# Side-chain changes in a minibinder for an Anopheles protein

The target was the farnesoic acid O-methyl transferase domain-containing protein from Anopheles.

Target sequence: MKSLEVAVIVVLANLLYAGGSHGSLLSAIAGCKQYSSNAGYDDALLYIPTGNLQNVGHRSDSKVFKFGVLGPNDGHLRYGETLFPYGKSVIEIVIGGWDNTKSVARQQLRLTKTLFTNNQLGERQTPGILSPYHPTIFVLEVFNNGVVQVSIDGHAHPFLTFFDNTRTPANYMAFTKWNRDLIFFYDCPLTP

Starting binder: MSLYEIAKEIAKDFVEIQERRLKDKGGNSAEELLEMHVEAFKEQKEQVEDLIKAASKKDQEEAKKLEKLLKEMEKVYEKLKKKFEEMIKQ

Here is the predicted structure of the unmutated complex.
Amino acid sequence: MKSLEVAVIVVLANLLYAGGSHGSLLSAIAGCKQYSSNAGYDDALLYIPTGNLQNVGHRSDSKVFKFGVLGPNDGHLRYGETLFPYGKSVIEIVIGGWDNTKSVARQQLRLTKTLFTNNQLGERQTPGILSPYHPTIFVLEVFNNGVVQVSIDGHAHPFLTFFDNTRTPANYMAFTKWNRDLIFFYDCPLTP
Amino acid sequence: MSLYEIAKEIAKDFVEIQERRLKDKGGNSAEELLEMHVEAFKEQKEQVEDLIKAASKKDQEEAKKLEKLLKEMEKVYEKLKKKFEEMIKQ
């Protein structure tokens, strides 16, 4: 009785506290898949074939992907041509790096999971772009000509734009972390 | 790090990831996982064959170690392939 009353109060308090935010949190990730790996930066990553996704935007000169990050810092996305991208170009997008202050894009040529080159392609100051309390939804657009853009969903302009002269196709993608645990969502519906 | 050590790490990563896919399909059908397994090993084999070619130009002993490793990788690939095939029969 007392334990049940406390449990009900805690559940109601969480619903009331996140009332508007709770609806927003659920609607933001509605229809997304949740990424099942917690691999670290130096681990082998679980690449997902983008050809099997349900919510890829196909434009005449680009592909569009919507994904989400819940966590305090360092939401990392990597994409590339092959399922095991060793000896192949990989594009890394770091969202909210440096304790959630800066976002960067890099091109990497990976010989192993820990032996790779790192070529910075772009940088933007992005203080507070991630949150451990609500997911932030992003839109990745990869153009055939090598231009890549990353936006916060619903924003008119990308916060990060860069050029990838290797024109790495986003045939496979994976997520990883730096020093904090995160939750990643992918294959999010392009339209609410 | 030698070419052999690079190839060993690549082979280890393949086994680790494919064993995880056997435990958690991650939204894929068993047929899709089998197709991914076959395609992934084709790519991995090509990568190791390129290392063998590179090693053959400078270090025949390393090339022989890489060739032996590739044969071991093929055996492990076939063992895992049977496991994906058993998933389809369910």

All structures and binding effects described here were inferred by computation, not observed in experiments.

## 1. E9L, E16Q and E43M

In binder helix 1, E9 touched target T112 and formed a salt bridge with K113, while E16 grazed target A44. E43, in helix 2, rested against target T82.

Together, the changes were expected to hurt badly, and the starting design remained the incumbent. No reliable complex emerged. Losing three negative charges may have mattered, but no single change could be blamed.

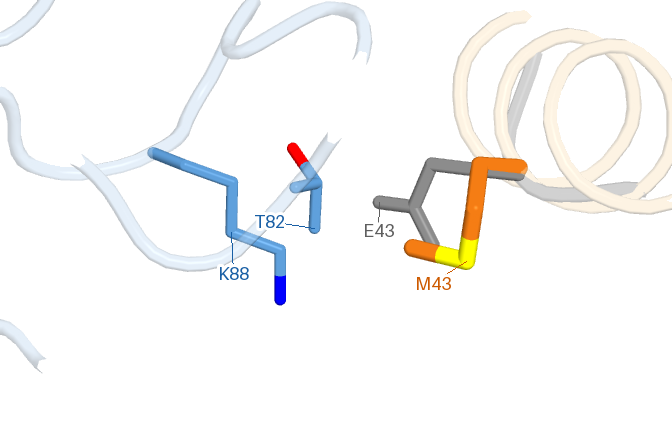
E43M overlaid on the earlier pose near target T82 and K88, with the old side chain gray, the new one orange and target residues blue. Only one of the repeated predictions is pictured each time, with dashes for its possible hydrogen bonds; the text goes by what most predictions agree on, which may be fewer bonds.

## 2. D13T

Binder D13, in helix 1, touched target A44, hydrogen-bonded to Y86 and paired with K113.

Threonine was expected to make little difference, so the incumbent stayed. It gave up both polar bonds but lay against target F84, Y86 and K113. Binder E16 replaced E9 as a salt-bridge partner for K113, suggesting that the gains and losses balanced.

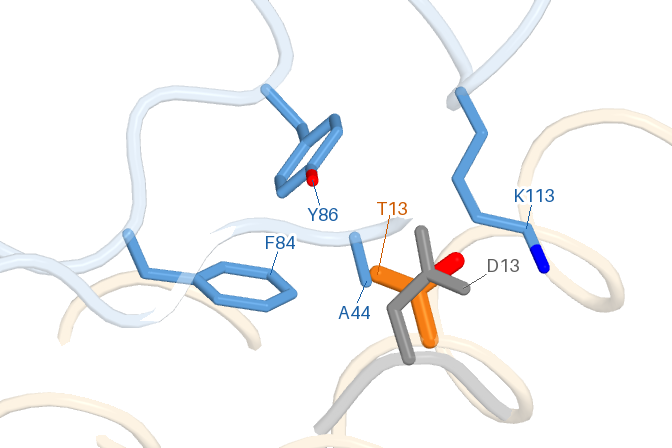
D13T with target A44, F84, Y86 and K113.

## 3. D13E, F14I and R21H

Along binder helix 1, D13 bonded to target Y86 and K113, and F14 leaned on F84. R21 touched target L46 and L83 and hydrogen-bonded to the Y47 backbone.

This mutant was expected to hurt binding severely and had no credible placement. Possibly isoleucine could not replace the aromatic ring, or histidine lacked arginine's reach.

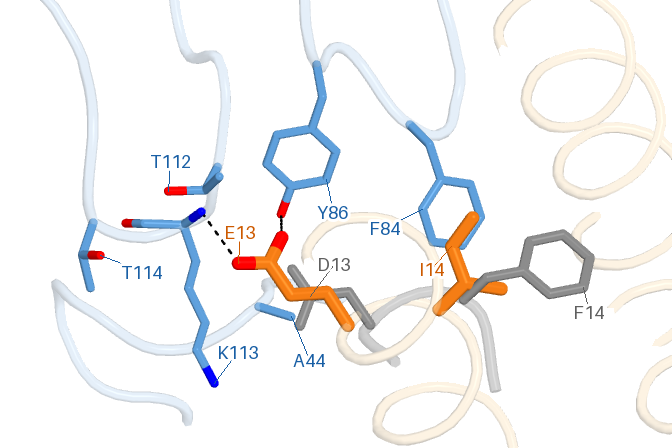
D13E and F14I near target A44, F84, Y86 and K113.

## 4. D13T and R20K

The threonine change at binder D13, partner of target Y86 and K113, returned alongside a change to R20, which hydrogen-bonded from helix 1 to target S37.

The pair was expected to help and became the incumbent. T13 again met target F84, Y86 and K113, binder E16 bridged to K113, and K20 settled against target L46. Since D13T alone had been neutral, lysine apparently made the difference in this background, perhaps by laying its flexible hydrocarbon stem along the leucine.

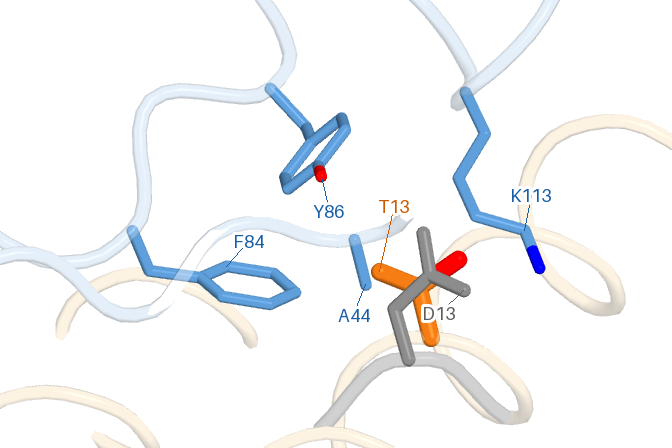
D13T beside target A44, F84, Y86 and K113.

## 5. I10P and F14H

Binder I10 and F14, a turn apart in helix 1, both contacted target F84.

The changes were expected to hurt greatly, and no dependable pose was found. Proline lacks the backbone NH that a helix needs, and histidine is more polar than phenylalanine, so either could have spoiled this hydrophobic contact.

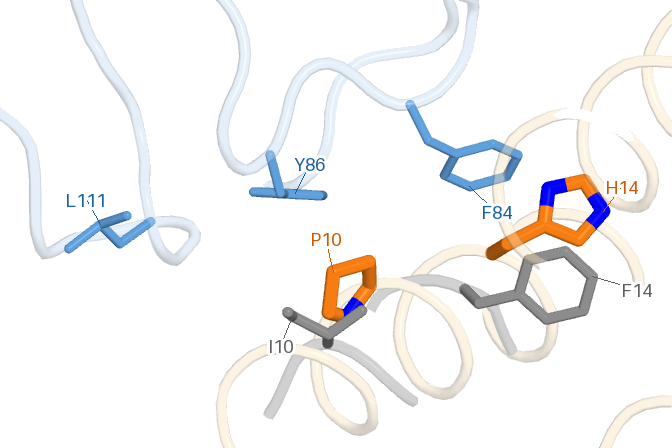
I10P and F14H near target F84, Y86 and L111.

## 6. E43V

In the incumbent, binder E43 lay against target T82, L83 and F84 and hydrogen-bonded to the backbone of the last two.

Valine was expected to hurt. It still touched T82 and F84 but lost L83 and both hydrogen bonds. The likely reason was that exposed backbone NH groups need an acceptor, which valine's side chain cannot supply.

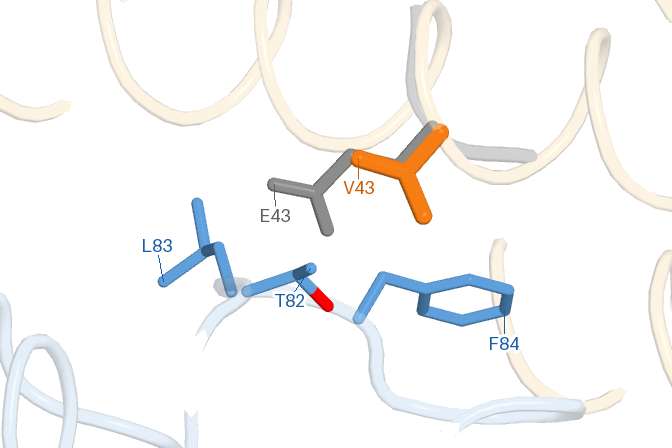
E43V with target T82, L83 and F84.

## 7. N28L and Q47A

Binder N28, in the loop, now had no lasting contact with the target. Q47, in helix 2, brushed target Y86 and G87.

These changes were expected to hurt. L28 found no partner, A47 only skimmed Y86, and binder E32 gained a hydrogen bond to target N52. The contacts offered no clear explanation.

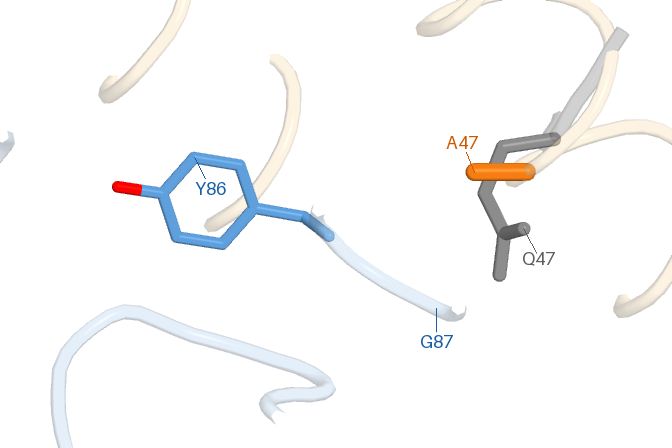
Q47A beside target Y86 and G87.

## 8. E9N, E16W and K23N

In binder helix 1, E9 touched target T112, E16 touched A44 and bridged to K113, and K23 had no regular partner.

The mutant was expected to hurt substantially, with no trustworthy complex predicted. Tryptophan could not keep the salt bridge, a plausible cost, though the asparagines may also have weakened the helix.

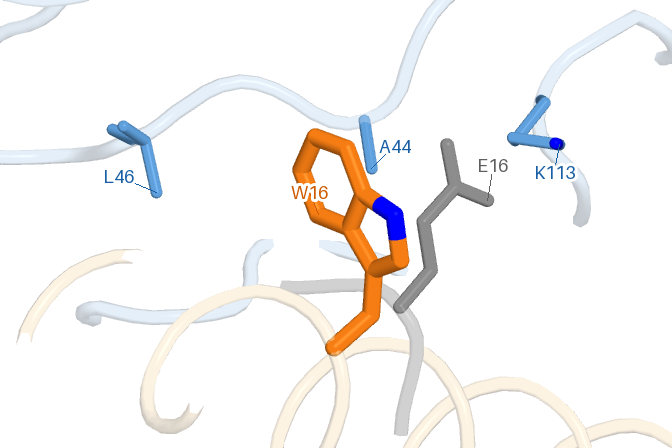
E16W near target A44, L46 and K113.

## 9. K23E, D24P and E32D

Binder K23 made no consistent contact, loop residue D24 grazed target S36, and E32 in helix 2 rested on target N52.

The combination was expected to hurt heavily. Neither E23 nor P24 engaged the target, and the shorter D32 scarcely reached N52. Although binder Q47 gained a bond to the target Y86 backbone, binder I17 lost target L46, and binder E39 and E43 lost L83. Proline may have reshaped the loop and shifted both helices.

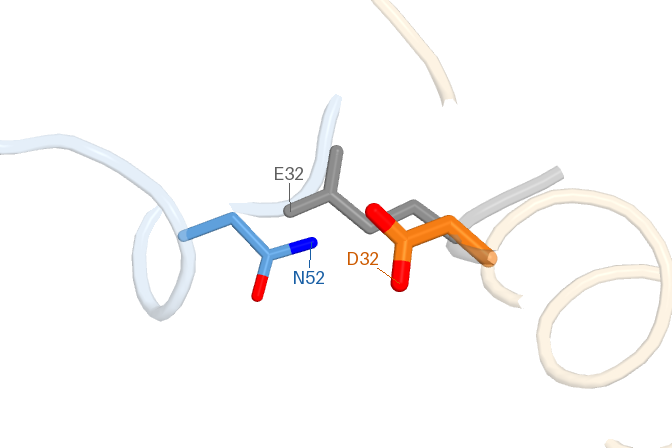
E32D next to target N52.

## 10. F14Y

Binder F14 set its ring against target F84.

Adding a hydroxyl was expected to hurt, so phenylalanine stayed. Y14 kept the contact, and binder Q47 gained a hydrogen bond to the target Y86 backbone. No lost contact explained the result; perhaps the hydroxyl fitted poorly in these nonpolar surroundings.

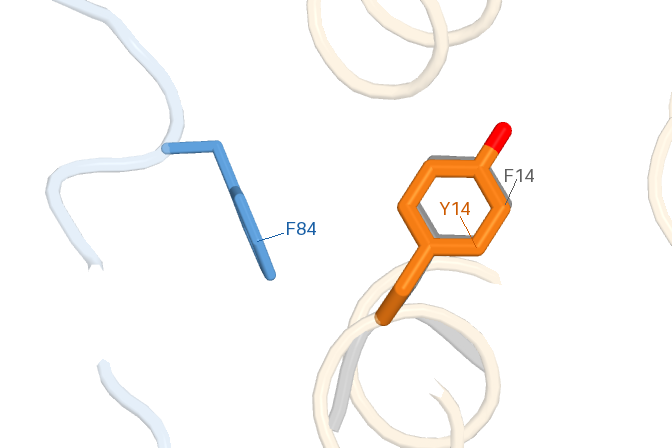
F14Y against target F84.

## 11. I17L, E39D and E43D

Binder I17, in helix 1, contacted target A44, L46 and F84. In helix 2, E39 touched target L83, and E43 bonded to the L83 and F84 backbone.

The changes were expected neither to help nor to hurt, and were not kept. L17 retained all three partners, while D39 left L83 and just reached target Y172. D43 preserved both hydrogen bonds, which may explain why it was tolerated where valine was not.

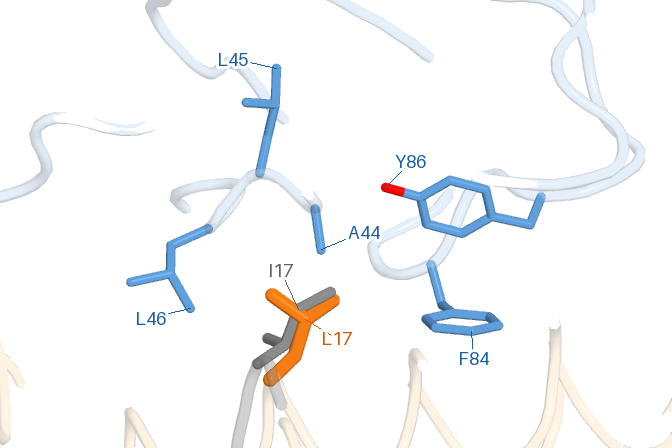
I17L among target A44, L45, L46, F84 and Y86.

## 12. E16F, E32M and E39D

Binder E16 touched target A44 and paired with K113, E32 met target N52, and E39 met target L83.

The mutant was expected to hurt sharply and could not be placed with confidence. E39D had been tolerated in the previous combination, so suspicion fell on the other changes, especially the loss of the charge facing K113.

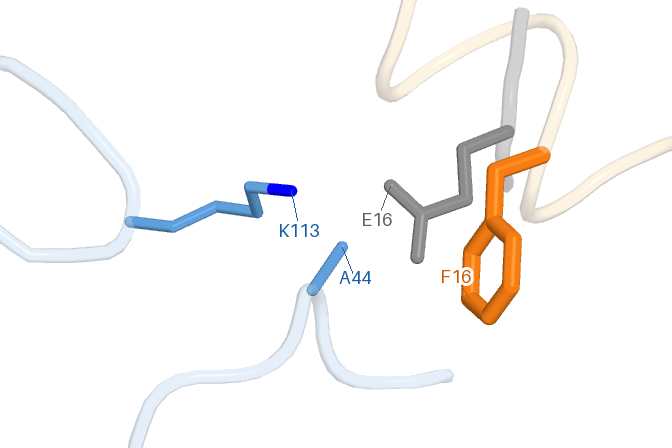
E16F near target A44 and K113.

## 13. E39Q

Binder E39 lay against target L83 from helix 2.

Glutamine was expected to help greatly, making this mutant the incumbent. Q39 touched the same leucine, so the contacts did not explain the gain. A neutral amide may be easier to shield from water beside leucine than a carboxylate. Aspartate, tried only in combinations, had kept the charge and brought no gain.

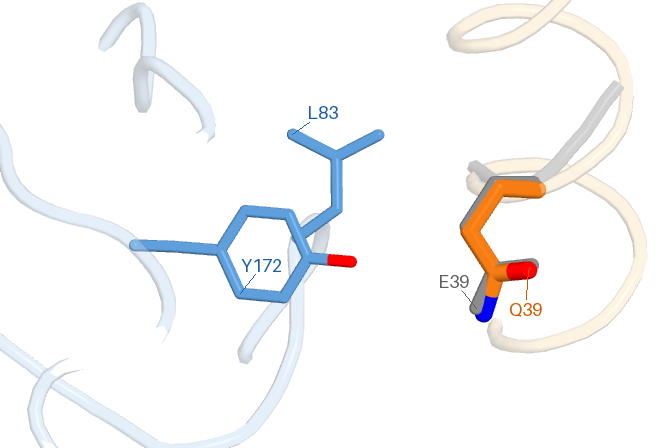
E39Q with target L83 and Y172.

## 14. F14V and K20F

In binder helix 1, F14 contacted target F84 and K20 contacted target L46.

This pair was expected to hurt considerably, and no convincing pose remained. Valine probably covered too little of F84, although a rigid ring at binder position 20 could also have interfered.

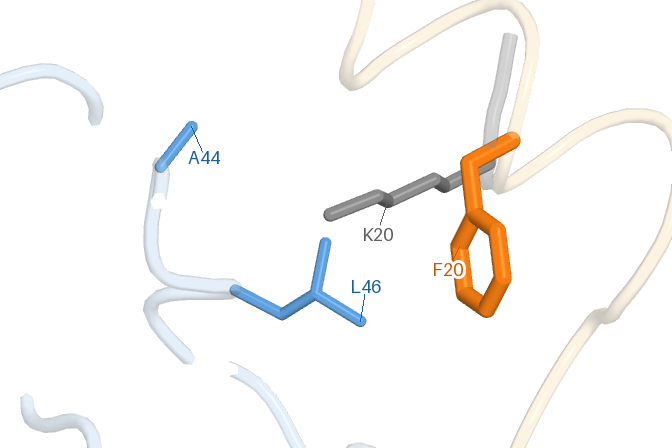
K20F near target A44 and L46.

## 15. E9K and D24Y

Binder E9 rested on target T112, and D24 lightly touched target S36 from the loop.

The changes were expected to hurt. K9 still met T112, while Y24 found no stable contact. A positive charge near target K113 may have been unfavorable, but the two effects could not be separated.

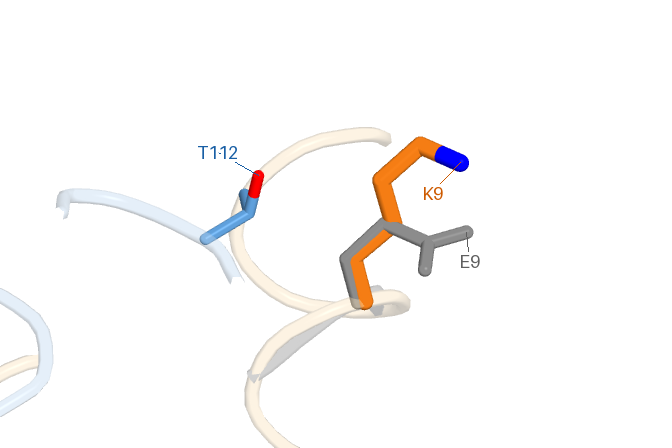
E9K beside target T112.

## 16. I10L, D24F and Q44A

Binder I10 in helix 1 and Q44 in helix 2 both touched target F84, while D24 skimmed target S36.

The mutant was expected to help and became the incumbent. L10 met target Y86, binder A44 kept the F84 contact, and F24 nestled against target Y35, L46 and I48. Binder T13 gained target A44 and binder I17 gained target L45 and Y86, though K20 left L46.

The hydrophobic patch under F24 was a plausible source of the gain, but no change was tested alone. Tyrosine had not engaged that patch, perhaps because of its hydroxyl or the different accompanying changes.

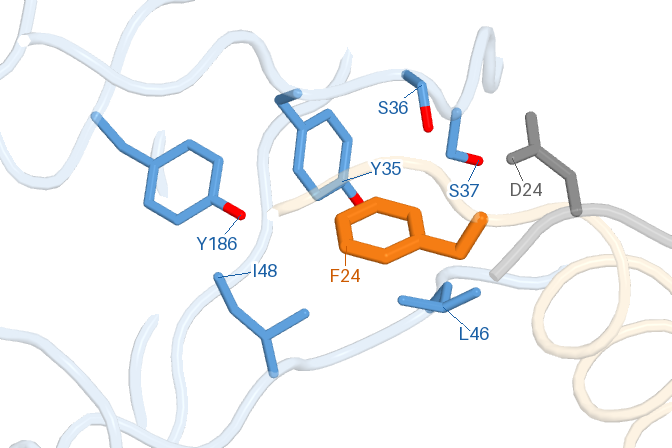
D24F with target Y35, S36, L46 and I48.

## 17. L10F, E16K and E43K

Binder L10 touched target Y86, E16 paired with target K113, and E43 bonded to the target L83 and F84 backbone.

These changes were expected to hurt severely and left no reliable complex. K16 probably repelled K113, K43 could not accept hydrogen bonds, and F10 may have been too bulky.

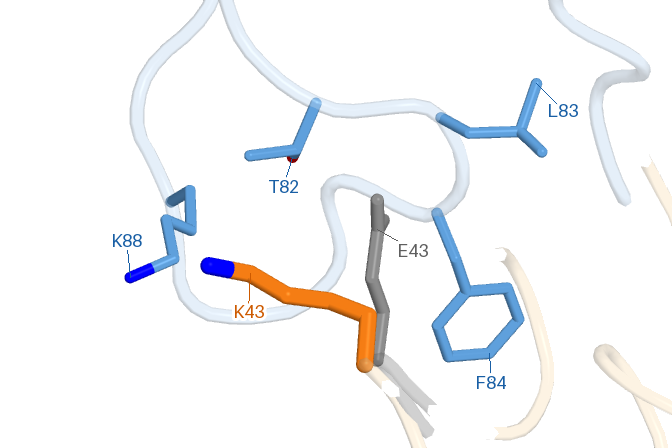
E43K overlaid on the earlier pose near target T82, L83, F84 and K88.

## What the predictions favor

The best design was mutant 16, carrying I10L, D13T, R20K, D24F, E39Q and Q44A. Its interface was modelled confidently, and it was predicted to bind far better than the start.

Final binder: MSLYEIAKELAKTFVEIQEKRLKFKGGNSAEELLEMHVQAFKEAKEQVEDLIKAASKKDQEEAKKLEKLLKEMEKVYEKLKKKFEEMIKQ

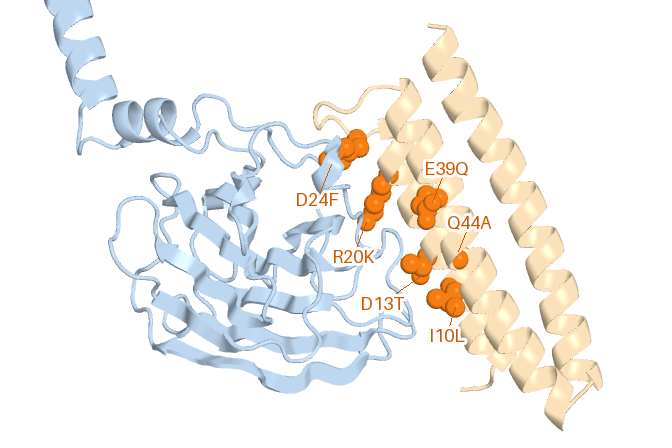
The final complex, with the target pale blue, the binder pale orange and side chains that differ from the start shown as orange spheres.

The predictions favored a largely nonpolar cover for target L46, L83, F84 and Y86. Binder L10, T13, F14, I17, M36, A40 and A44 supplied it, with F24 extending it to target Y35 and I48. Position 14 did best as phenylalanine, position 17 tolerated leucine in combination, and neutral glutamine at 39 gave the clearest gain from a single change.

Polar groups were favored where they had partners: an acid at binder 16 for target K113, and a carboxylate at binder 43 for the target L83 and F84 backbone. Binder K20, R21 and Q47 bonded to the backbone of target A44, Y47 and Y86, respectively.

The predictions argued against valine at binder 43 and tyrosine at 14. With less certainty, because these came only in combinations, they also disfavored replacing binder E9 or E16, shrinking F14, and placing proline at 10 or 24.